# Fitting a nanobody to a hotdog-fold dehydratase

The target is a hotdog family 3-hydroxylacyl-ACP dehydratase from Gammaproteobacteria. Its site poses a mixed chemical problem: a helical face rich in alanine and leucine lies beside strands and loops bearing polar and charged groups. A binder has to cover the nonpolar surface while finding partners for the polar atoms it buries. All structures and binding changes here are computed from modelled interfaces, not measured.

Target sequence: MTHADLQQLLPHRNSALWLHSIGDHDENSIRGCCRADCLQQLHEPAPLMLFEAAAQLCAAHGALYAGNTAIKAAHIGKVSGVRLHAPLQPGTELLQLQATRLGHSPHSALYSFDIRQQQQPLLDGQLLVVLSHA

Starting nanobody: QVQLVESGGGLVQPGGSLRLSCVDSRSNSNPPVMNWYRQAPGKERELVAALFGGDGTIYADSVKGRFTISRDNAKNTVYLQMRDLKPEDTAVYYCNLLTRESRRSDPWGQGTQVTVSS

In silico complex, binder last:
Amino acid sequence: MTHADLQQLLPHRNSALWLHSIGDHDENSIRGCCRADCLQQLHEPAPLMLFEAAAQLCAAHGALYAGNTAIKAAHIGKVSGVRLHAPLQPGTELLQLQATRLGHSPHSALYSFDIRQQQQPLLDGQLLVVLSHA
Amino acid sequence: QVQLVESGGGLVQPGGSLRLSCVDSRSNSNPPVMNWYRQAPGKERELVAALFGGDGTIYADSVKGRFTISRDNAKNTVYLQMRDLKPEDTAVYYCNLLTRESRRSDPWGQGTQVTVSS
């Protein structure tokens, strides 16, 4: 279960805030957290959908580090290469998120991300952020 | 040294409305990421609404459809419009305006108390 399955989930990103917090950032990276139980708000939760938290983290970074400061919005365009490394363990603990900007253009930025539970790899993949200008 | 100033909180009945404001009294303009957090008694501070750029809004599921984040660039002000308030919305609300120079260690403002009681 990889690229094609997750692309079907992309179009509906304007609903829920998955992030618990946004942490440290610099020009090419950003960290954050989401709750392990964030999937419970979904009708059919699947651990792969945790990419939504990473997507929101990447959108925040895209907004912060767009080359042109007059951006209108940052949106998630595409998710690819997502891999689940372990089952999500039950609990209310925070999952650790980080993303690294791999490349960018005036209107987009590509990120790799990873999500860890208790310091163990859980999910990683790539995200494309689309930047709209005013 | 004046920083972010949150205001607009208060005591309100369930179903009521409040509009919170966040003013940066320094000469900064148009921060790329604007956030509202809240902290209920005995809980950790949590992000409830974010605005990425001018129009990219997202909301915690618990407030979606009831809260609206917005900004007025002419007044250098970020708002959180809260409608259909519920007792579980009771918290101190904090704004956070992120720029490239922001750091995790940056101090929070005093916040503004919202109390929803029947």
């Amino acid at each position: 279960m990889t690229h094609a399955d997750l692309q079907q989930l992309l179009p509906h990103r304007n609903s829920a805030l998955w992030l618990h917090s946004i942490g440290d950032h610099d020009e090419n990276s950003i960290r954050g957290c989401c709750r392990a139980d964030c999937l419970q708000q979904l009708h059919e939760p699947a651990p792969l959908m945790l990419f939504e938290a990473a997507a929101q983290l990447c959108a925040a970074h895209g907004a912060l580090y767009a080359g042109n400061t007059a951006i209108k919005a940052a949106h998630i365009g595409k998710v690819s290469g997502v891999r689940l490394h372990a089952p999500l363990q039950p609990g209310t603990e925070l999952l650790q998120l980080q993303a690294t900007r791999l490349g960018h253009s005036p209107h987009s930025a590509l990120y790799s991300f990873d999500i860890r539970q208790q310091q163990q790899p859980l999910l990683d993949g790539q995200l494309l952020v689309v930047l709209s200008h005013a | 040294q004046v920083q972010l100033v949150e205001s607009g909180g208060g005591l309100v009945q369930p179903g009521g409305s409040l509009r919170l404001s966040c003013v940066d009294s320094r000469s900064n303009s148009n921060p790329p990421v604007m956030n509202w957090y809240r902290q209920a008694p005995g809980k950790e501070r949590e992000l409830v609404a974010a605005l990425f750029g001018g129009d990219g809004t997202i909301y915690a599921d618990s407030v979606k459809g009831r809260f609206t984040i917005s900004r007025d660039n002419a007044k250098n002000t970020v708002y959180l419009q809260m409608r259909d308030l519920k007792p579980e919305d009771t918290a101190v609300y904090y704004c956070n305006l992120l720029t490239r120079e922001s750091r995790r260690s940056d101090p929070w403002g005093q916040g503004t108390q919202v109390t929803v009681s029947s």

Residues are numbered sequentially along each chain, not by an antibody scheme. Each mutant is built on, and compared with, the current lead, initially the starting nanobody.

## 1. Tyr59Leu

Binder Tyr59, in CDR2, forms a backbone-to-backbone hydrogen bond with target Leu17. With leucine, predicted affinity is higher, and this mutant becomes the current lead. The bond persists, so the contacts do not explain the gain.

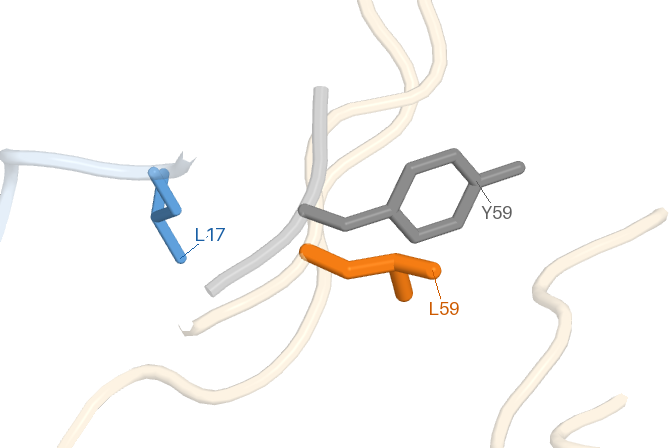
Tyr59Leu beside target Leu17, with the old side chain gray, the new one orange and target residues blue. In every panel, a dashed line is a polar contact in that particular model; the text goes by what most predictions agree on, which may be fewer bonds.

## 2. Gly54Arg

Gly54 in CDR2 hydrogen-bonds through its backbone to that of target Lys72. Arginine is expected to reduce affinity sharply, and the lead stands. No reliable binding geometry emerges. A long cationic side chain may crowd this close approach or repel the lysine.

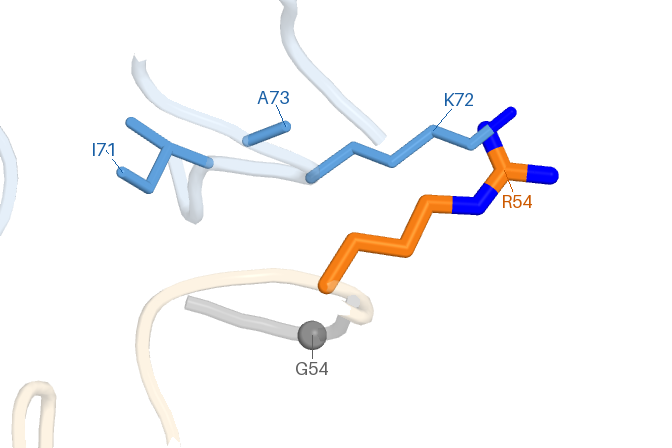
Gly54Arg, laid onto the earlier pose, near target Ile71, Lys72 and Ala73.

## 3. Arg103Tyr

Arg103 in CDR3 only grazes target Asp24 and His25. Predicted affinity is far lower with tyrosine, which is dropped. The model cannot place the mutant with confidence. Despite its sparse contact, arginine may supply useful positive charge near the aspartate.

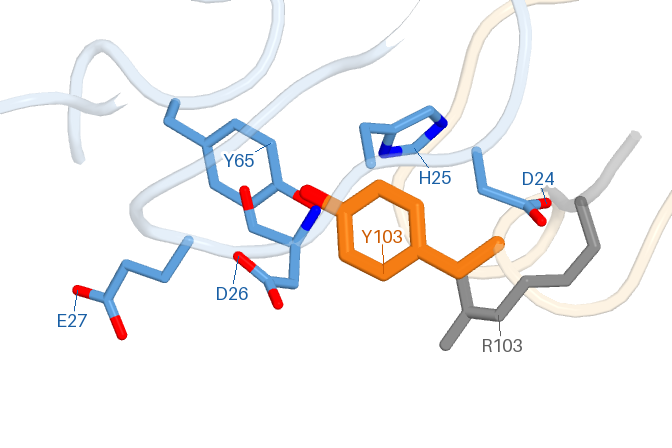
Arg103Tyr, superimposed on the earlier pose, with target Asp24, His25, Asp26, Glu27 and Tyr65.

## 4. Val33Thr

Val33 in CDR1 rests against Ala60 and Leu64 of the target helix. A large drop in predicted affinity rules threonine out, and the docking becomes uncertain. Threonine keeps valine's shape but trades a methyl for a hydroxyl, which is probably costly to bury against nonpolar side chains.

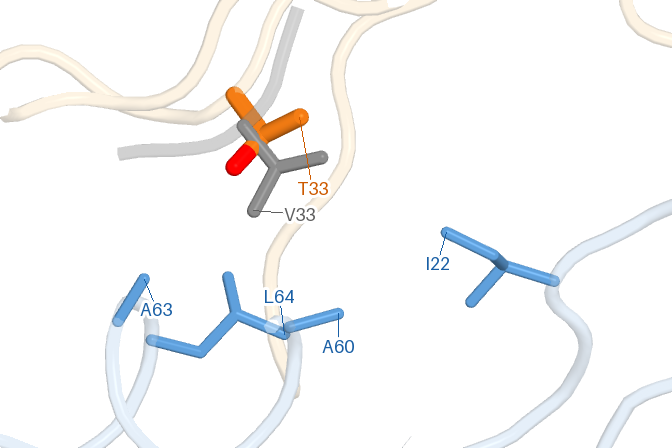
Val33Thr, overlaid on the earlier pose, near target Ile22, Ala60, Ala63 and Leu64.

## 5. Gly53Leu

Gly53 in CDR2 brushes target Ala63, Ile71 and Lys72. Leucine is expected to reduce affinity greatly and is not kept. The mutant has no dependable pose. The loop may lack room for a side chain here, or need backbone angles that favor glycine.

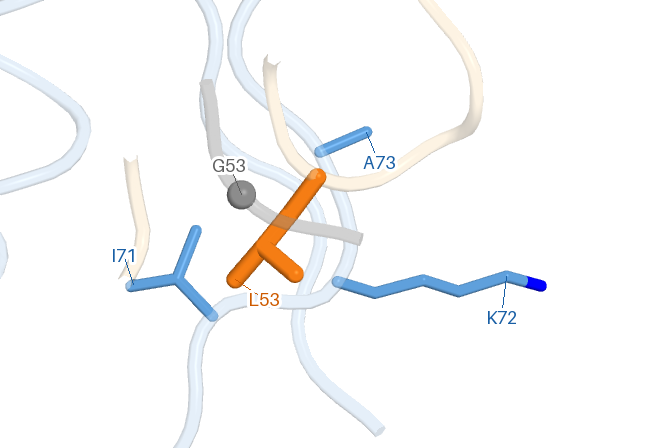
Gly53Leu beside target Ile71, Lys72 and Ala73.

## 6. Val33Pro

This mutant also replaces the valine lying against target Ala60 and Leu64. Predicted affinity is much lower, so valine stays. The placement is again unresolved. Proline is nonpolar, but its ring restricts the backbone and probably cannot reproduce valine's branched fit.

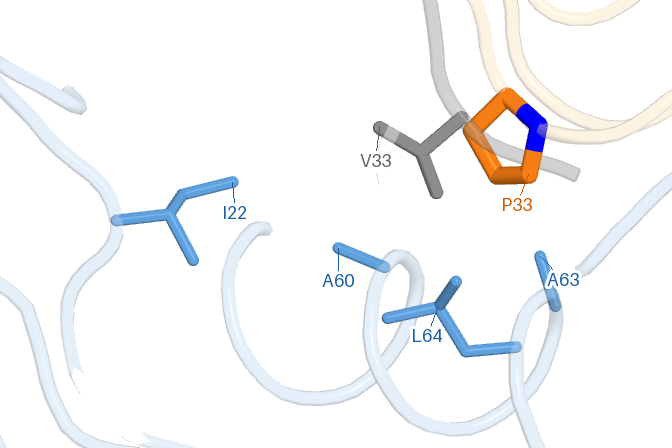
Val33Pro with target Ile22, Ala60, Ala63 and Leu64.

## 7. Ala50Pro

Ala50 in CDR2 has no consistent contact with the target. Proline lowers predicted affinity, and the lead is unchanged. The modelled complex is uncertain. The effect may be indirect, since proline removes a backbone NH and could distort the strand supporting CDR2.

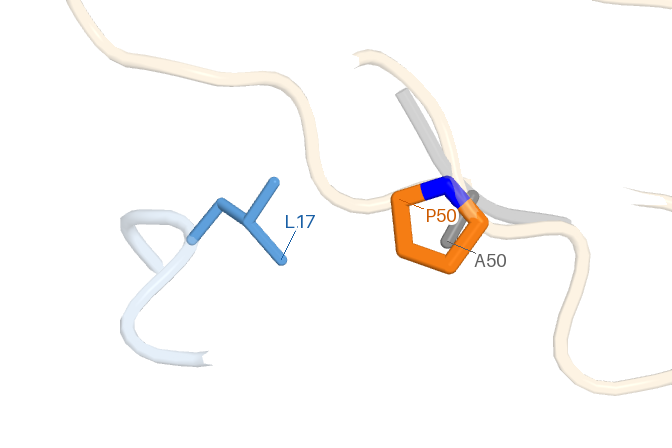
Ala50Pro near target Leu17.

## 8. Pro32Leu

Pro32 in CDR1 sits against target Ala63 and Leu64. With leucine, predicted affinity falls steeply, and the mutation is discarded. No convincing pose is found. Proline's compact ring may both fit the helix and hold the loop in shape, which a larger, flexible side chain would do poorly.

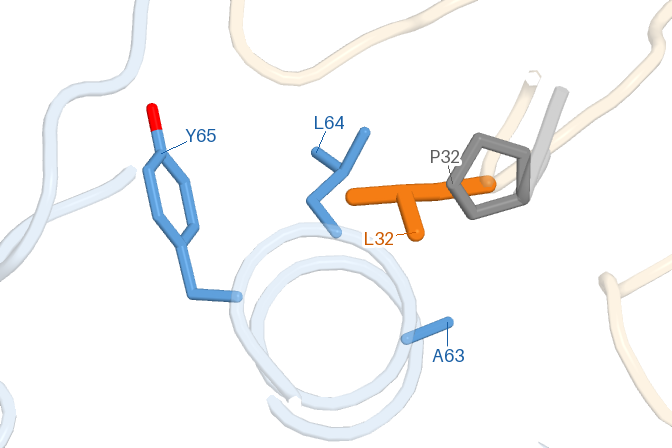
Pro32Leu, placed on the earlier pose, beside target Ala63, Leu64 and Tyr65.

## 9. Thr99Ser

Thr99 in CDR3 lightly touches target His25 and Leu64. Serine is expected to reduce affinity and is not adopted. The binding geometry is left in doubt. Because the hydroxyl remains, the loss may reflect threonine's methyl group, which adds nonpolar surface and restrains the backbone.

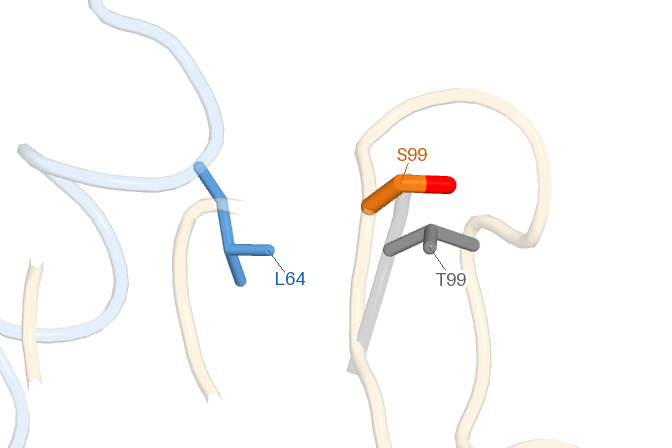
Thr99Ser near target Leu64.

## 10. Arg103Thr

The arginine at the edge of target Asp24 and His25 now becomes a small polar residue. Predicted affinity is lower, and Arg103 stays. This mutant also lacks a trustworthy pose. Both tyrosine and threonine remove the positive charge, consistent with an electrostatic role, though neither proves it.

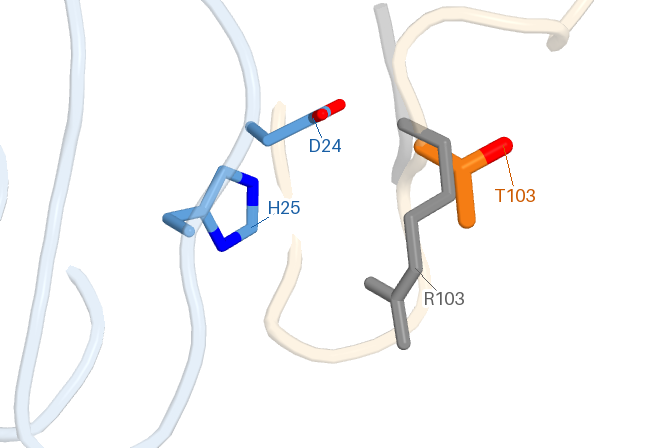
Arg103Thr beside target Asp24 and His25.

## 11. Arg104Ser

In the current lead, Arg104 of CDR3 makes a backbone hydrogen bond to target Asp24. Serine is expected to enhance affinity and is carried forward. It keeps that bond, adds a side-chain hydrogen bond to Asp24 and nestles against target Gly23, while binder Lys64 loses contact with target Asn14. A short hydroxyl-bearing side chain seems to suit this close approach to the strand.

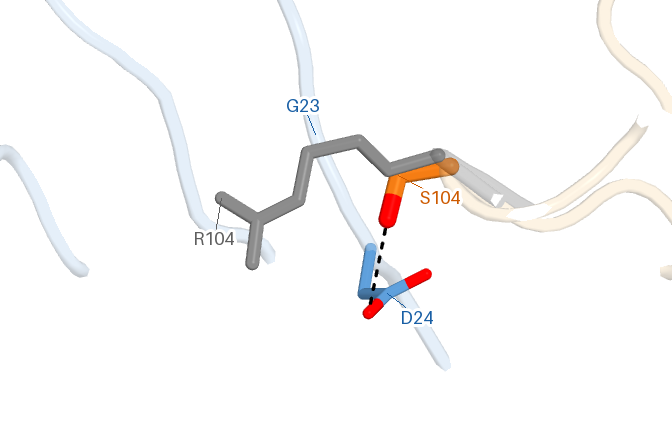
Arg104Ser with target Gly23 and Asp24.

## 12. Ile58Leu

Ile58 in CDR2 lies against target Leu17 and Gln56. Predicted affinity is much higher with leucine, giving a new lead. Leu58 retains both neighbors and also reaches target Ser15. Binder Leu59 gains a backbone hydrogen bond with Ser15, although binder Ser102 loses its hydrogen bond to target His25. Moving the branch point outward probably lets CDR2 settle closer to the target loop.

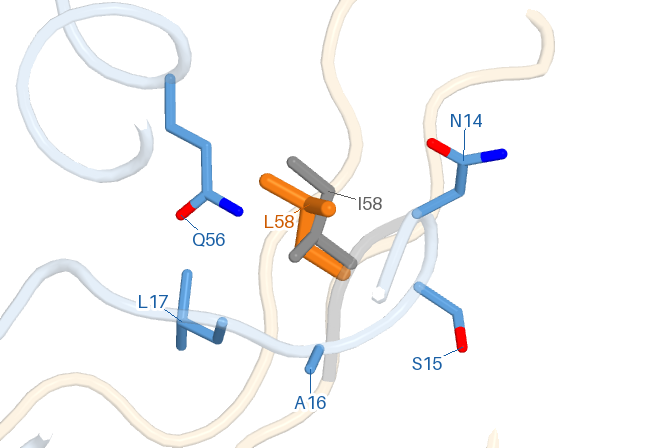
Ile58Leu among target Asn14, Ser15, Ala16, Leu17 and Gln56.

## 13. Phe52Ile/Ser102Thr

Phe52 in CDR2 covers target Ile22, Ala59 and Ala60, while Ser102 in CDR3 just skims target His25. Together the mutations are expected to enhance affinity, and both enter the lead. Ile52 keeps the alanine contacts but leaves Ile22. Thr102 hydrogen-bonds to His25 through both backbone and side chain, and binder Glu46 gains a salt bridge with target Arg35. The added polar contacts may explain the gain, but neither mutation is tested alone.

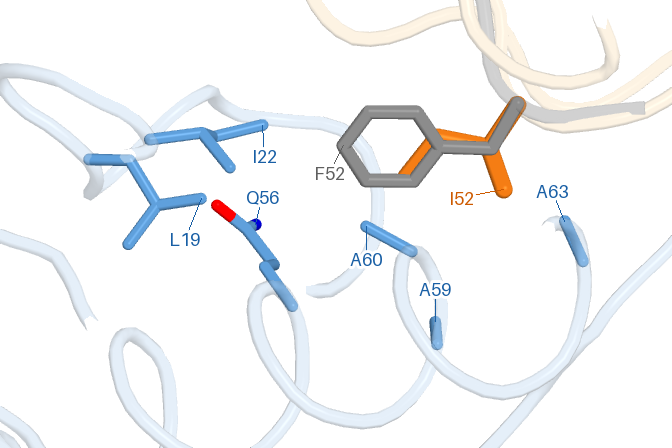
The Phe52Ile mutation of this pair, with target Leu19, Ile22, Gln56, Ala59, Ala60 and Ala63.

## 14. Arg100Leu

Arg100 in CDR3 hydrogen-bonds to the backbone of target Leu64 and Gly67 and leans on Tyr65. Leucine brings a large fall in predicted affinity and is set aside. The model finds no secure placement. Arginine probably caps exposed carbonyls at the helix end, which a hydrocarbon side chain cannot do.

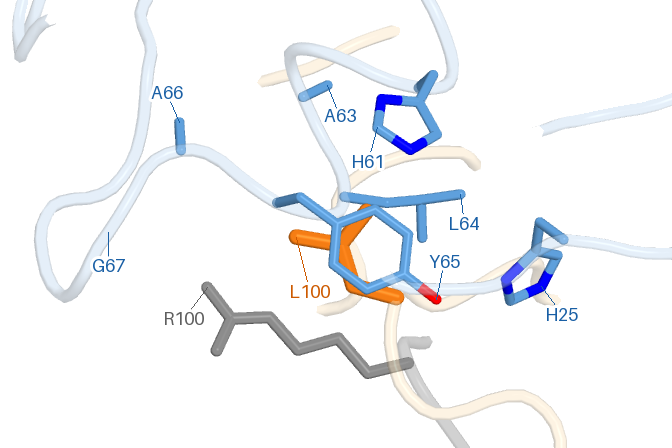
Arg100Leu, laid over the earlier pose, near target His25, His61 and Ala63 through Gly67.

## 15. Arg100Met

Methionine replaces the same arginine, with its bonds to the target Leu64 and Gly67 backbone. Predicted affinity is far lower, leaving the lead as it is. The pose is again unreliable. Methionine offers length and flexibility but no charge or side-chain hydrogen-bond donor, suggesting that the guanidinium group is what matters.

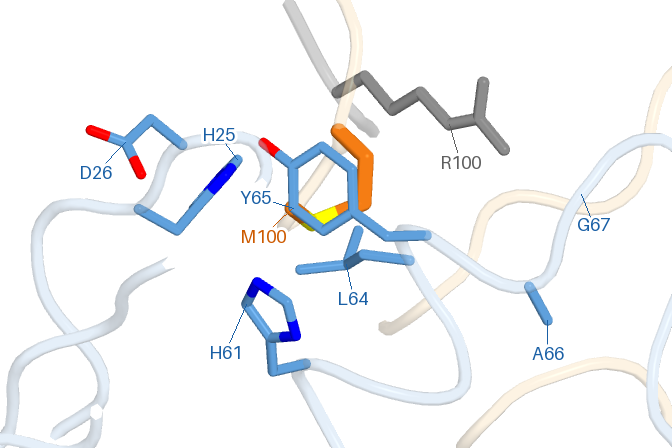
Arg100Met, set on the earlier pose, near target His25, Asp26, His61 and Leu64 through Gly67.

## 16. Pro32Leu/Leu59Tyr

Binder Pro32 contacts target Ala63 and Leu64, and binder Leu59 pairs with the backbone of target Leu17. This combination is expected to reduce affinity greatly and is not retained. Leu32 only grazes Ala63, while Tyr59 makes backbone bonds with Ser15 and Leu17. Binder Arg45 and Leu47 lose contacts with target His20, and binder Thr99 loses its backbone bond to target His25. Mutant 8 points to Pro32Leu as a likely cause, but mutant 1 suggests that restoring tyrosine also costs something.

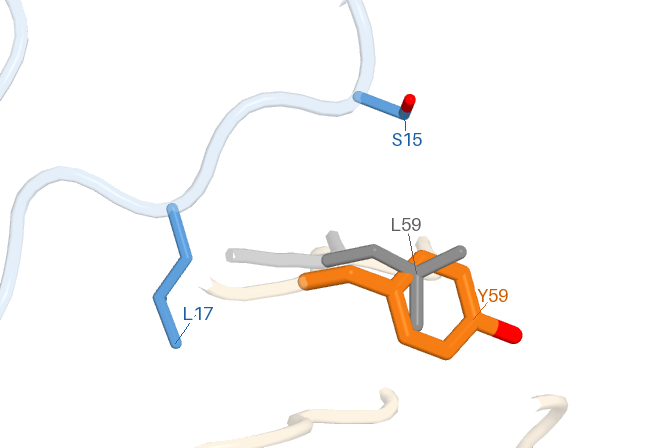
The Leu59Tyr mutation of this pair, beside target Ser15 and Leu17.

## 17. Val33Ile

Binder Val33 still lies against target Ala60 and Leu64. Predicted affinity is essentially unchanged with isoleucine, so the lead keeps valine. Ile33 preserves both contacts. Binder Glu46 meets target His20 but loses its salt bridge to Arg35, while the binder Arg45 bond to His20 and the binder Ile52 contact with target Ala59 disappear. Unlike threonine or proline, isoleucine is both nonpolar and beta-branched, which probably explains why it is tolerated.

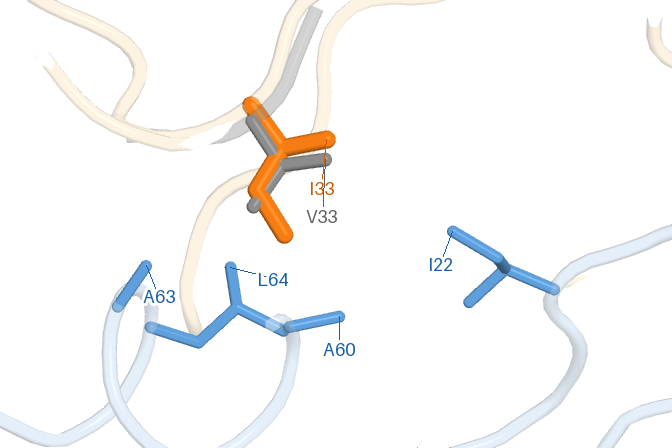
Val33Ile with target Ile22, Ala60, Ala63 and Leu64.

## What this target wants from a binder

The best design is mutant 13, carrying Phe52Ile/Ile58Leu/Tyr59Leu/Ser102Thr/Arg104Ser. Its interface is modelled with confidence, and its predicted affinity is far higher than that of the starting nanobody.

Final nanobody: QVQLVESGGGLVQPGGSLRLSCVDSRSNSNPPVMNWYRQAPGKERELVAALIGGDGTLLADSVKGRFTISRDNAKNTVYLQMRDLKPEDTAVYYCNLLTRETRSSDPWGQGTQVTVSS

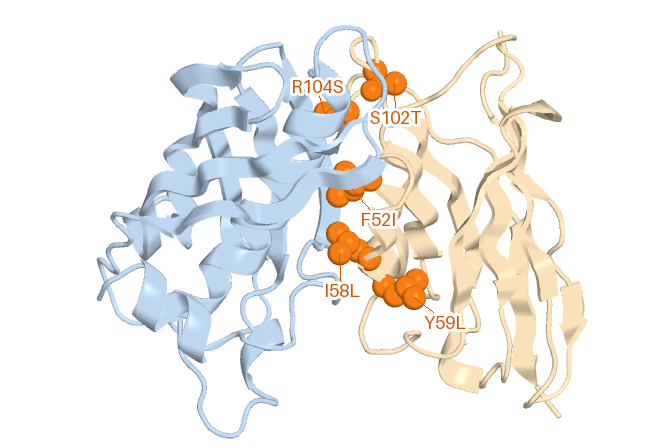
The final complex, with the target pale blue, the binder pale orange and side chains that differ from the start as orange spheres.

Against the target helix from Ala59 to Leu64, the predictions favor compact nonpolar binder residues: Pro32, valine or isoleucine at 33, and Ile52, tested only alongside Thr102. At the helix end they favor binder Arg100, which donates hydrogen bonds to the target backbone. Beside target Ser15, Leu17 and Gln56, they prefer leucine at binder position 58, with Leu59 pairing backbone to backbone next door.

Along target Gly23 to His25, the predictions favor the short hydroxyl-bearing side chains of binder Thr102 and Ser104, with Thr99 and Arg103 retained. The binder framework also contributes, although no mutant tests it. Tyr37 meets target Ser21 and Ile22, Arg45 and Leu47 bond to target His20, and Glu46 pairs with target Arg35.

The predictions argue against bulk at binder Gly53 and Gly54 near target Lys72, proline at 33 or 50, a hydroxyl at 33, leucine at 32, and loss of the arginine at 100 or 103. They also favor caution with residues that make little direct contact, since several of these prove hard to replace.